Side-chain changes in a minibinder against an Arcobacteraceae methyltransferase

The surface covered by this binder was a stretch of beta sheet, bordered by a helix and by loops rich in acidic and polar side chains. It belonged to a class I SAM-dependent methyltransferase from Arcobacteraceae. Every structure and every effect on binding described here was computed, and none was measured.

The target sequence was: MNKFDERAKDWDKKRTTLDRTEACIENIKKNIDLNKIRNILEYGCGTGLLSFSLKNDSNEVLGLDSSIGMVEEFNNKVKEQNLTNIKAFKHDIQNDELSENCFDLIIISMSLHHIEDLDIFFKKAYKALKEGGILCINDLEKEDGSFHKKYNNEGVFHFGFSQEELENISLKFGLKEFKYERVFVFKRDYGDFPLFNFYAVKV

The starting minibinder, 76 residues long, was: MGKYGFSTAEDIEESLDNYEKVYKEPPLSDFFINAAKQIFDLMVKKVPKKDAKKLRKRFKKLLKKMKKGEREYLAQ

Modelled complex:
């Protein structure tokens, strides 16, 4: 693969990331009145594309990521823009706690398939939600393992998710009132890979 | 035992190092200060009492810095 091929692929990844993030946000705004949401957690926040788009004048956005490099870049953007209501911290869901009864909305986008033990995530997310709080999962629909094959599926513990399995694990930990909507489709030479938003409520 | 769901004193010290890096430019709002306190209180219960005593002293000093930074920002 020559340098021009690599540059073109990097360009495509940036555009695709922006497009899928916008689609995720549009679906969130369709289904959730963000003017009623004060405390937002994004788990697996990366450099903050989704978090920065969700911030408004009246909410607080906490980003958590296991990569210190991602957290540092997120917070560099916060400092550059002198924003006081958005911040990221390093967090490992396996070993670190979450604040309890703290968030109106928890979002995890393109990160859940990297979390080996879903029970740990859902248990901690449930405890961290306020009563009436919403969990939003944006991720791949169930696929055959080919989506991340280019990277040898490194760090991939789940080849997407089905609505049924998300509902089952949500119910196991006390989340209810589900919604599932396809929001974006990755189009690849070897197939299409839909993304969904899944919503569940702590009642 | 930190890798099996228990926090170690080292894990907590790393978290405090992170707060030390970010607490004043811009300063943390009450929301983030309270979140940091809740997380600290949950984690410190999981370490030996000797380590917990040292960590509580360190966090108390850091909490004062975080609250001072917020007060100075709001006074501008």
């Amino acid at each position: 693969m020559n340098k021009f091929d690599e540059r073109a692929k990097d360009w495509d990844k940036k555009r695709t990331t922006l497009d899928r993030t916008e689609a995720c946000i549009e679906n969130i705004k369709k289904n959730i009145d963000l003017n009623k949401i004060r405390n937002i957690l994004e788990y697996g926040c990366g450099t903050g594309l989704l978090s920065f788009s969700l911030k408004n004048d009246s909410n607080e956005v906490l980003g958590l990521d296991s990569s210190i490099g991602m957290v540092e870049e997120f917070n560099n953007k916060v400092k550059e823009q002198n924003l006081t209501n958005i911040k990221a911290f390093k967090h490992d869901i396996q070993n670190d706690e979450l604040s309890e009864n703290c968030f109106d909305l928890i979002i995890i986008s393109m990160s859940l398939h990297h979390i080996e033990d879903l029970d740990i995530f859902f248990k901690k997310a449930y405890k961290a939600l306020k009563e009436g709080g919403i969990l939003c999962i944006n991720d791949l629909e169930k696929e055959d393992g080919s989506f991340h094959k280019k990277y040898n599926n490194e760090g991939v513990f789940h080849f997407g998710f089905s609505q049924e399995e998300l509902e089952n694990i949500s119910l196991k930990f006390g989340l209810k009132e589900f919604k599932y909507e396809r929001v974006f489709v990755f189009k690849r030479d070897y197939g299409d890979f839909p993304l969904f938003n899944f919503y569940a409520v702590k009642v | 035992m930190g890798k099996y769901g228990f926090s170690t004193a080292e894990d907590i010290e790393e978290s405090l190092d992170n707060y030390e890096k970010v607490y004043k430019e811009p300063p943390l709002s009450d929301f983030f200060i309270n979140a940091a306190k809740q997380i600290f209180d949950l984690m410190v219960k999981k370490v030996p009492k000797k380590d917990a005593k040292k960590l509580r002293k360190r966090f108390k000093k850091l909490l004062k810095k975080m609250k001072k930074g917020e007060r100075e920002y709001l006074a501008q």

In the starting model, the binder's second helix laid Phe31 and Phe32 on the sheet, then ran along the target loop from Glu97 to Glu100. Its first helix lay by target Phe89 and Lys90, and its third reached target Thr84. Each mutant was made by changing the running best binder and was then compared with it.

1. Ser29Thr + Ile39Val was predicted to weaken binding. Binder Ser29 had hydrogen-bonded to target Glu60 from a loop, while Ile39, in the second helix, had rested on target Leu98. The mutant could not be placed reliably, so its contacts were unknown, and neither change could be blamed alone. The starting design remained the running best.

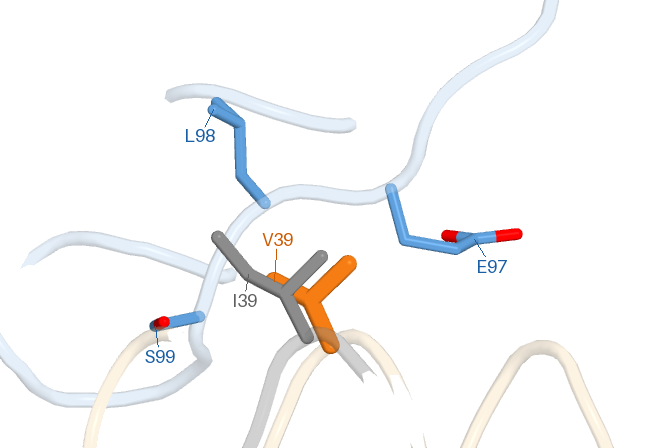
Ile39Val is shown near target Glu97, Leu98 and Ser99, with the old side chain gray, the new one orange and target residues blue. Throughout, dashed lines are the polar contacts of just the one model drawn; the text counts only contacts that most of the models share.

2. Tyr4Leu left predicted affinity about the same. This position, in the binder's opening loop, made no lasting contact with the target as either tyrosine or leucine, which probably explained why the ring was dispensable. The change was not kept.

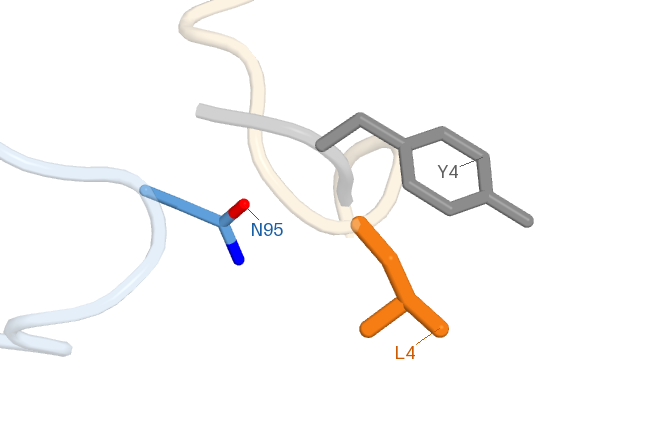
Tyr4Leu is shown near target Asn95, with the old binder laid onto the new pose.

3. With Met43Asn, predicted affinity rose. Methionine, in the second helix, had simply leaned on target Glu97. Asparagine touched both Asp96 and Glu97 of the target and hydrogen-bonded to the Glu97 backbone, while binder Phe6 gained a backbone hydrogen bond to target Asp96. A short amide seemed to suit this polar loop better than a greasy chain, and the mutant became the running best.

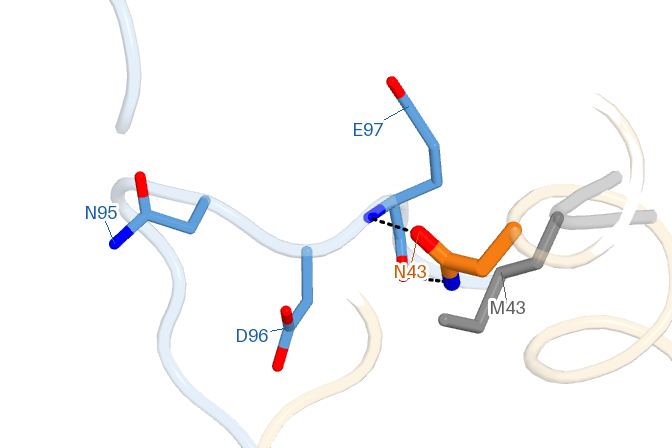
Met43Asn is shown beside target Asn95, Asp96 and Glu97.

4. Asn18Tyr made little difference to predicted binding. From the first helix, asparagine had only grazed the target's helix, whereas tyrosine lay against target Val71 and Glu72 and hydrogen-bonded to Asn75. The contacts did not explain why this closer fit brought no gain, and binder Asn18 stayed.

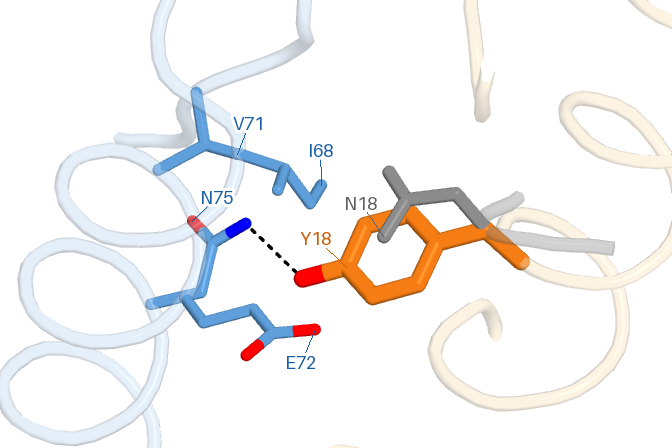
Asn18Tyr is shown with target Ile68, Val71, Glu72 and Asn75.

5. Predicted binding was weaker for Ser7Lys + Asn43Arg. Lysine settled against target Asn95, which serine had only brushed. Arginine formed a salt bridge with target Asp96 but gave up the bond to the Glu97 backbone, and binder Phe6 lost its hydrogen bond too. Pairing charges may have been a poor trade for those bonds, although the two changes were not separated. Both were dropped.

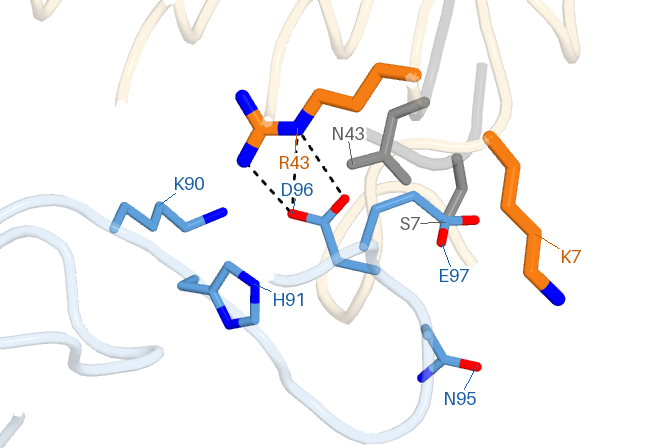
Ser7Lys + Asn43Arg is shown with target Asn95, Asp96 and Glu97.

6. Ile39Tyr made predicted affinity fall sharply. In the running best, this isoleucine sat against target His91, and with tyrosine no dependable pose emerged. The large ring probably did not fit between the second helix and the target, and isoleucine was retained.

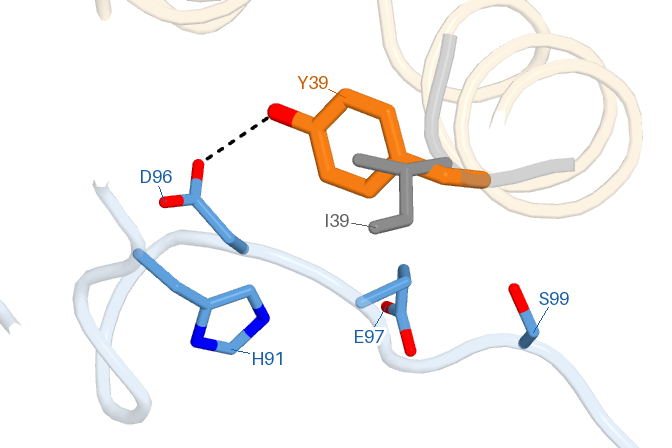
Ile39Tyr is shown among target His91, Asp96, Glu97 and Ser99.

7. Phe32Lys was predicted to weaken binding greatly. The phenylalanine had covered the sheet, touching target Glu60 through Leu62 and Asn85 through Lys87. The mutant's placement was uncertain, but a flexible, charged chain was presumably a poor substitute for a flat ring on this partly nonpolar patch. It was discarded.

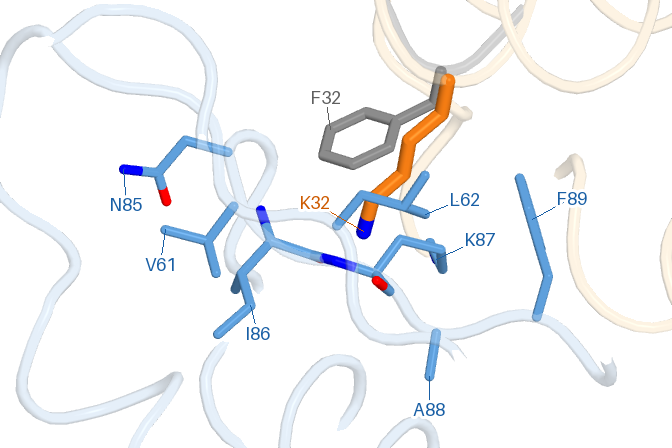
Phe32Lys is shown by target Val61, Leu62, Ile86 and Lys87, with the mutant laid onto the earlier design's pose.

8. For Phe31Arg, predicted binding was far weaker. This ring had lain on target Asn39, Glu60, Leu62 and Phe103. Arginine might in principle have paired with the glutamate, but no convincing complex was modelled. Nonpolar cover for the target's leucine and phenylalanine seemed to matter more, and binder Phe31 stayed.

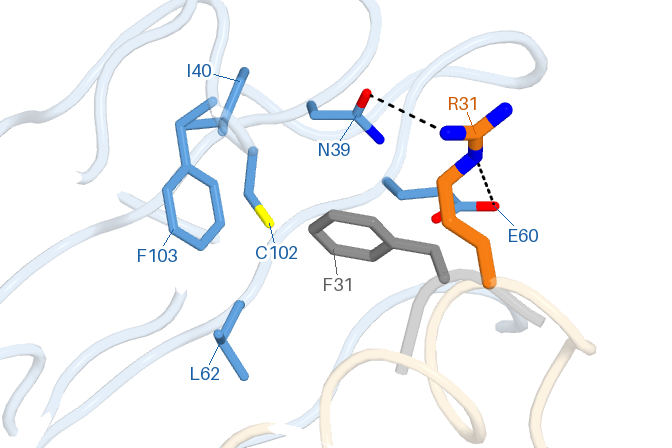
Phe31Arg is shown with target Asn39, Glu60, Leu62 and Phe103.

9. Phe32Ala + Leu42Ile brought a steep fall in predicted affinity. Alanine removed the ring from the sheet, while isoleucine altered the branching of a second-helix residue that had touched target Glu97. Losing the ring was the likelier cause, though paired changes and an unreliable pose left that an inference. Neither was kept.

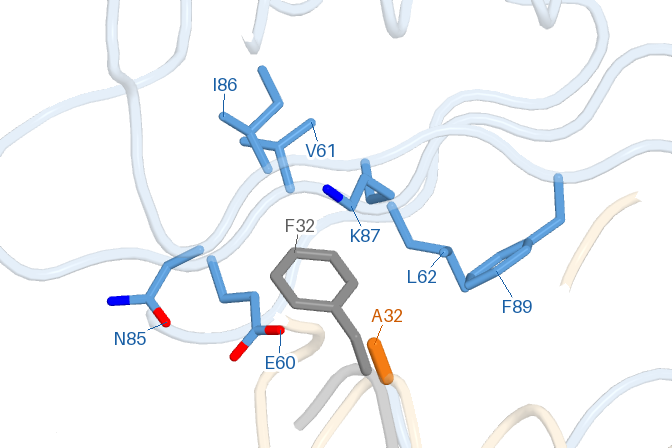
Phe32Ala is shown over target Val61, Leu62, Ile86 and Lys87.

10. With Pro26Tyr, predicted affinity fell. Proline, in the loop before the second helix, had touched target Val78 and Thr84 and made a backbone hydrogen bond to Lys87. Tyrosine spread along the target's helix and hydrogen-bonded to Asn75, but binder positions 22 and 26 both lost their backbone bonds to target Lys87. The bulky ring may have shifted the binder, since its distant Phe6 also left target Asp96. Proline stayed.

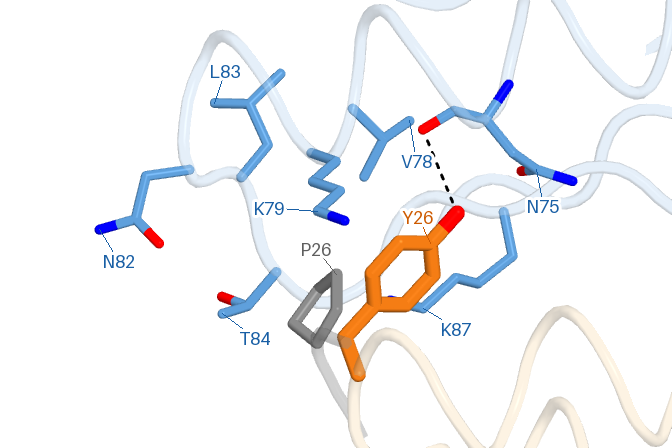
Pro26Tyr is shown with target Asn75, Val78, Lys79 and Lys87.

11. Tyr73Leu left predicted binding essentially level. Tyrosine had reached from the third helix to target Thr84, whereas leucine found no regular partner. That contact apparently contributed little, and the running best stood.

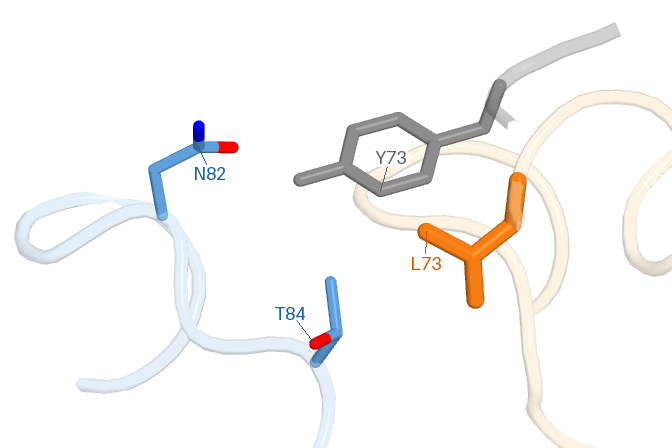
Tyr73Leu is shown near target Asn82 and Thr84.

12. Glu70Trp was predicted to strengthen binding greatly. Glutamate, in the third helix, had made no sustained contact, but tryptophan lay against target Thr84. Binder Pro26 also gained contact with target Leu83, and binder Lys46 with target Glu97. The broad indole ring plausibly covered the edge of the site and helped seat the binder. This became the running best, with Asn43 carried along.

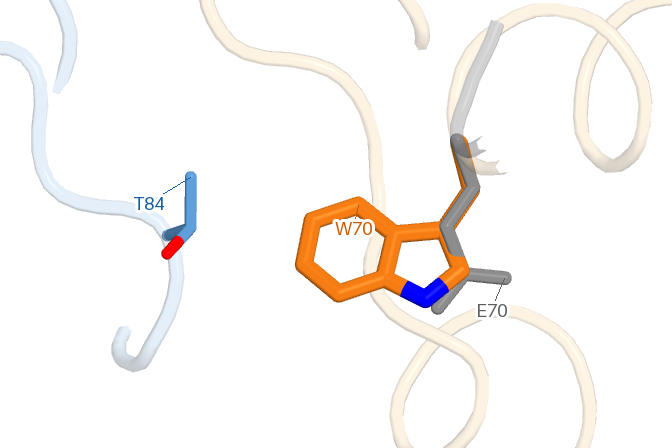
Glu70Trp is shown beside target Thr84.

13. Phe31Leu + Gln38Gly gave much weaker predicted binding. Leucine still reached target Asn39 and Glu60 but no longer Leu62 or Phe103. Glycine lost the glutamine's hydrogen bond to the backbone of target Glu100 and most of its contact with Ser99, and it may also have loosened the second helix. Either change could have been responsible, and both were dropped.

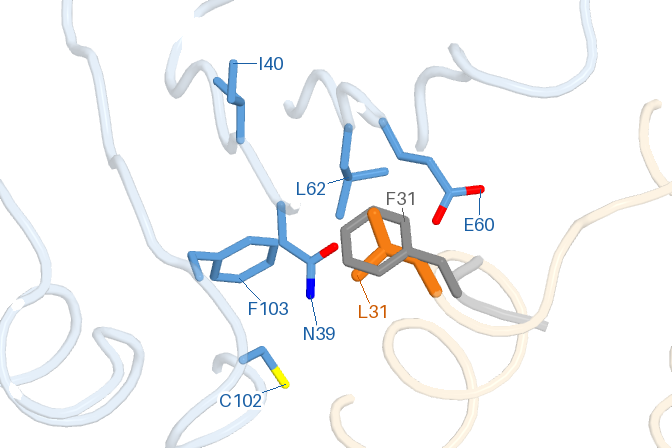
Phe31Leu is shown with target Asn39, Glu60, Leu62 and Phe103.

14. Predicted affinity hardly moved with Pro26Leu. Leucine kept only the contact with target Val78, and the salt bridge from binder Glu25 to target Lys79 disappeared. The backbone bonds to target Lys87 went as well, so their loss alone was unlikely to explain the earlier tyrosine result. Perhaps the smaller leucine was easier to accommodate. It was not adopted.

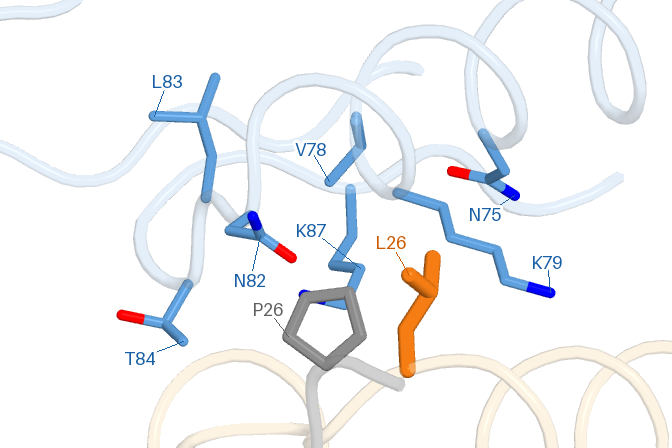
Pro26Leu is shown with target Val78, Leu83, Thr84 and Lys87.

15. For Phe32Ile + Tyr73Glu, predicted affinity fell a long way. Isoleucine lost target Val61 and Leu62 and touched Phe89 instead, while glutamate let go of target Thr84. Because leucine had been tolerated at binder position 73, suspicion fell mainly on the missing ring at 32, although the new charge could also have hurt. The running best stood.

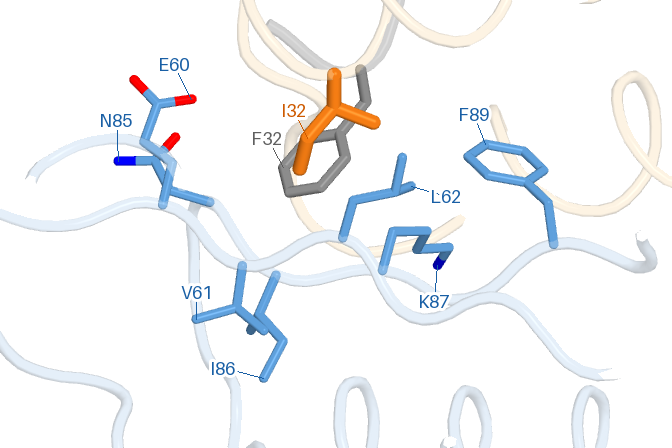
Phe32Ile is shown with target Val61, Leu62, Lys87 and Phe89.

16. With Phe6Lys + Phe32His, predicted binding was stronger. Binder position 6 by now only skimmed target Asn95, with either side chain. Histidine stayed against target Leu62 and Asn85 through Lys87, and it added hydrogen bonds to the backbones of target Val61 and Lys87. A flat ring with polar nitrogens seemed well matched to these strands, though its share of the gain was not isolated. Both changes entered the running best.

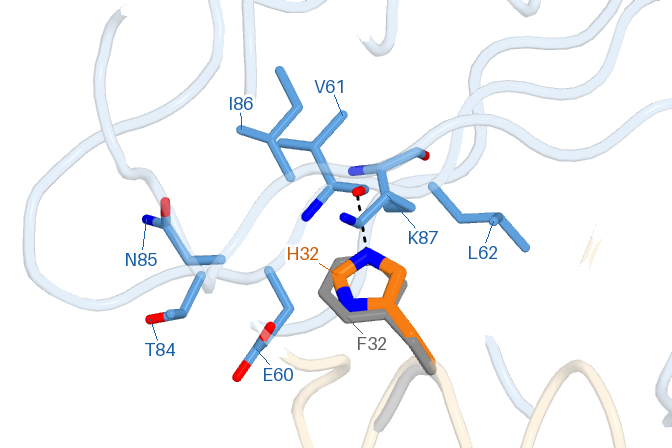
Phe32His is shown with target Val61, Leu62, Asn85, Ile86 and Lys87.

17. Gly5Asn had no appreciable effect on predicted affinity. Glycine had been at the fringe of target Gln94 and Asn95, and asparagine made no consistent contact. This part of the opening loop appeared to contribute little, and glycine stayed.

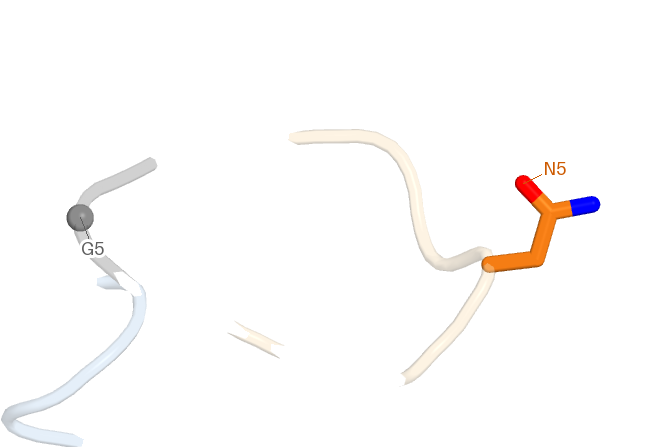
Gly5Asn is shown with the old binder laid onto the new pose and no target residue close enough to draw.

18. Lys6Tyr + Asn18Gln left predicted binding much as it was. Tyrosine, like lysine, scarcely reached target Asn95. Glutamine came to rest on target Ile68 and Phe89, while binder Lys46 lost its bond to the backbone of target Asn95. Gains and losses may have cancelled, and neither change was kept.

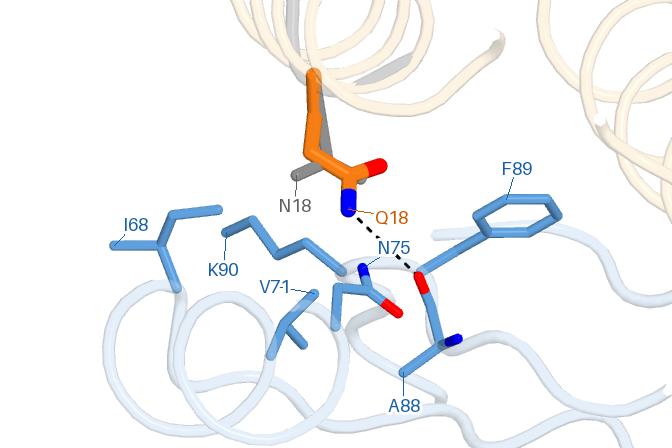
Asn18Gln is shown with target Ile68, Phe89 and Lys90.

The best design overall was mutant 16, which carried Phe6Lys + Phe32His + Met43Asn + Glu70Trp. Its predicted binding was far stronger than that of the start, and its interface was modelled with confidence.

Its sequence was: MGKYGKSTAEDIEESLDNYEKVYKEPPLSDFHINAAKQIFDLNVKKVPKKDAKKLRKRFKKLLKKMKKGWREYLAQ

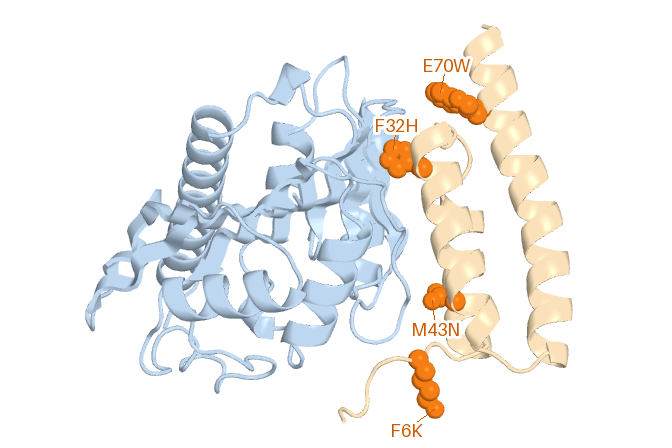
The whole final complex is shown with the target pale blue, the binder pale orange and the side chains that differ from the start as orange spheres.

So what did this target want from a binder? On the sheet, the predictions favored two flat rings: phenylalanine at binder position 31, covering target Leu62 and Phe103, and at 32 a phenylalanine or, in the best design, a histidine able to bond to the strand backbones. Along the acidic loop, they favored a short amide at binder position 43, with Ile39 and Gln38 retained. At the rim, they favored tryptophan at binder position 70, against target Thr84.

The predictions went against positive charge at binder positions 31 and 32, and against tyrosine at 26 and 39. On the evidence of paired changes only, they also disfavored aliphatic replacements for the two rings, glycine at 38 and arginine at 43. Binder positions 4, 5, 18 and 73 each tolerated a single change without benefit, so the predictions favored attention to the second helix and position 70 over extra contacts for their own sake.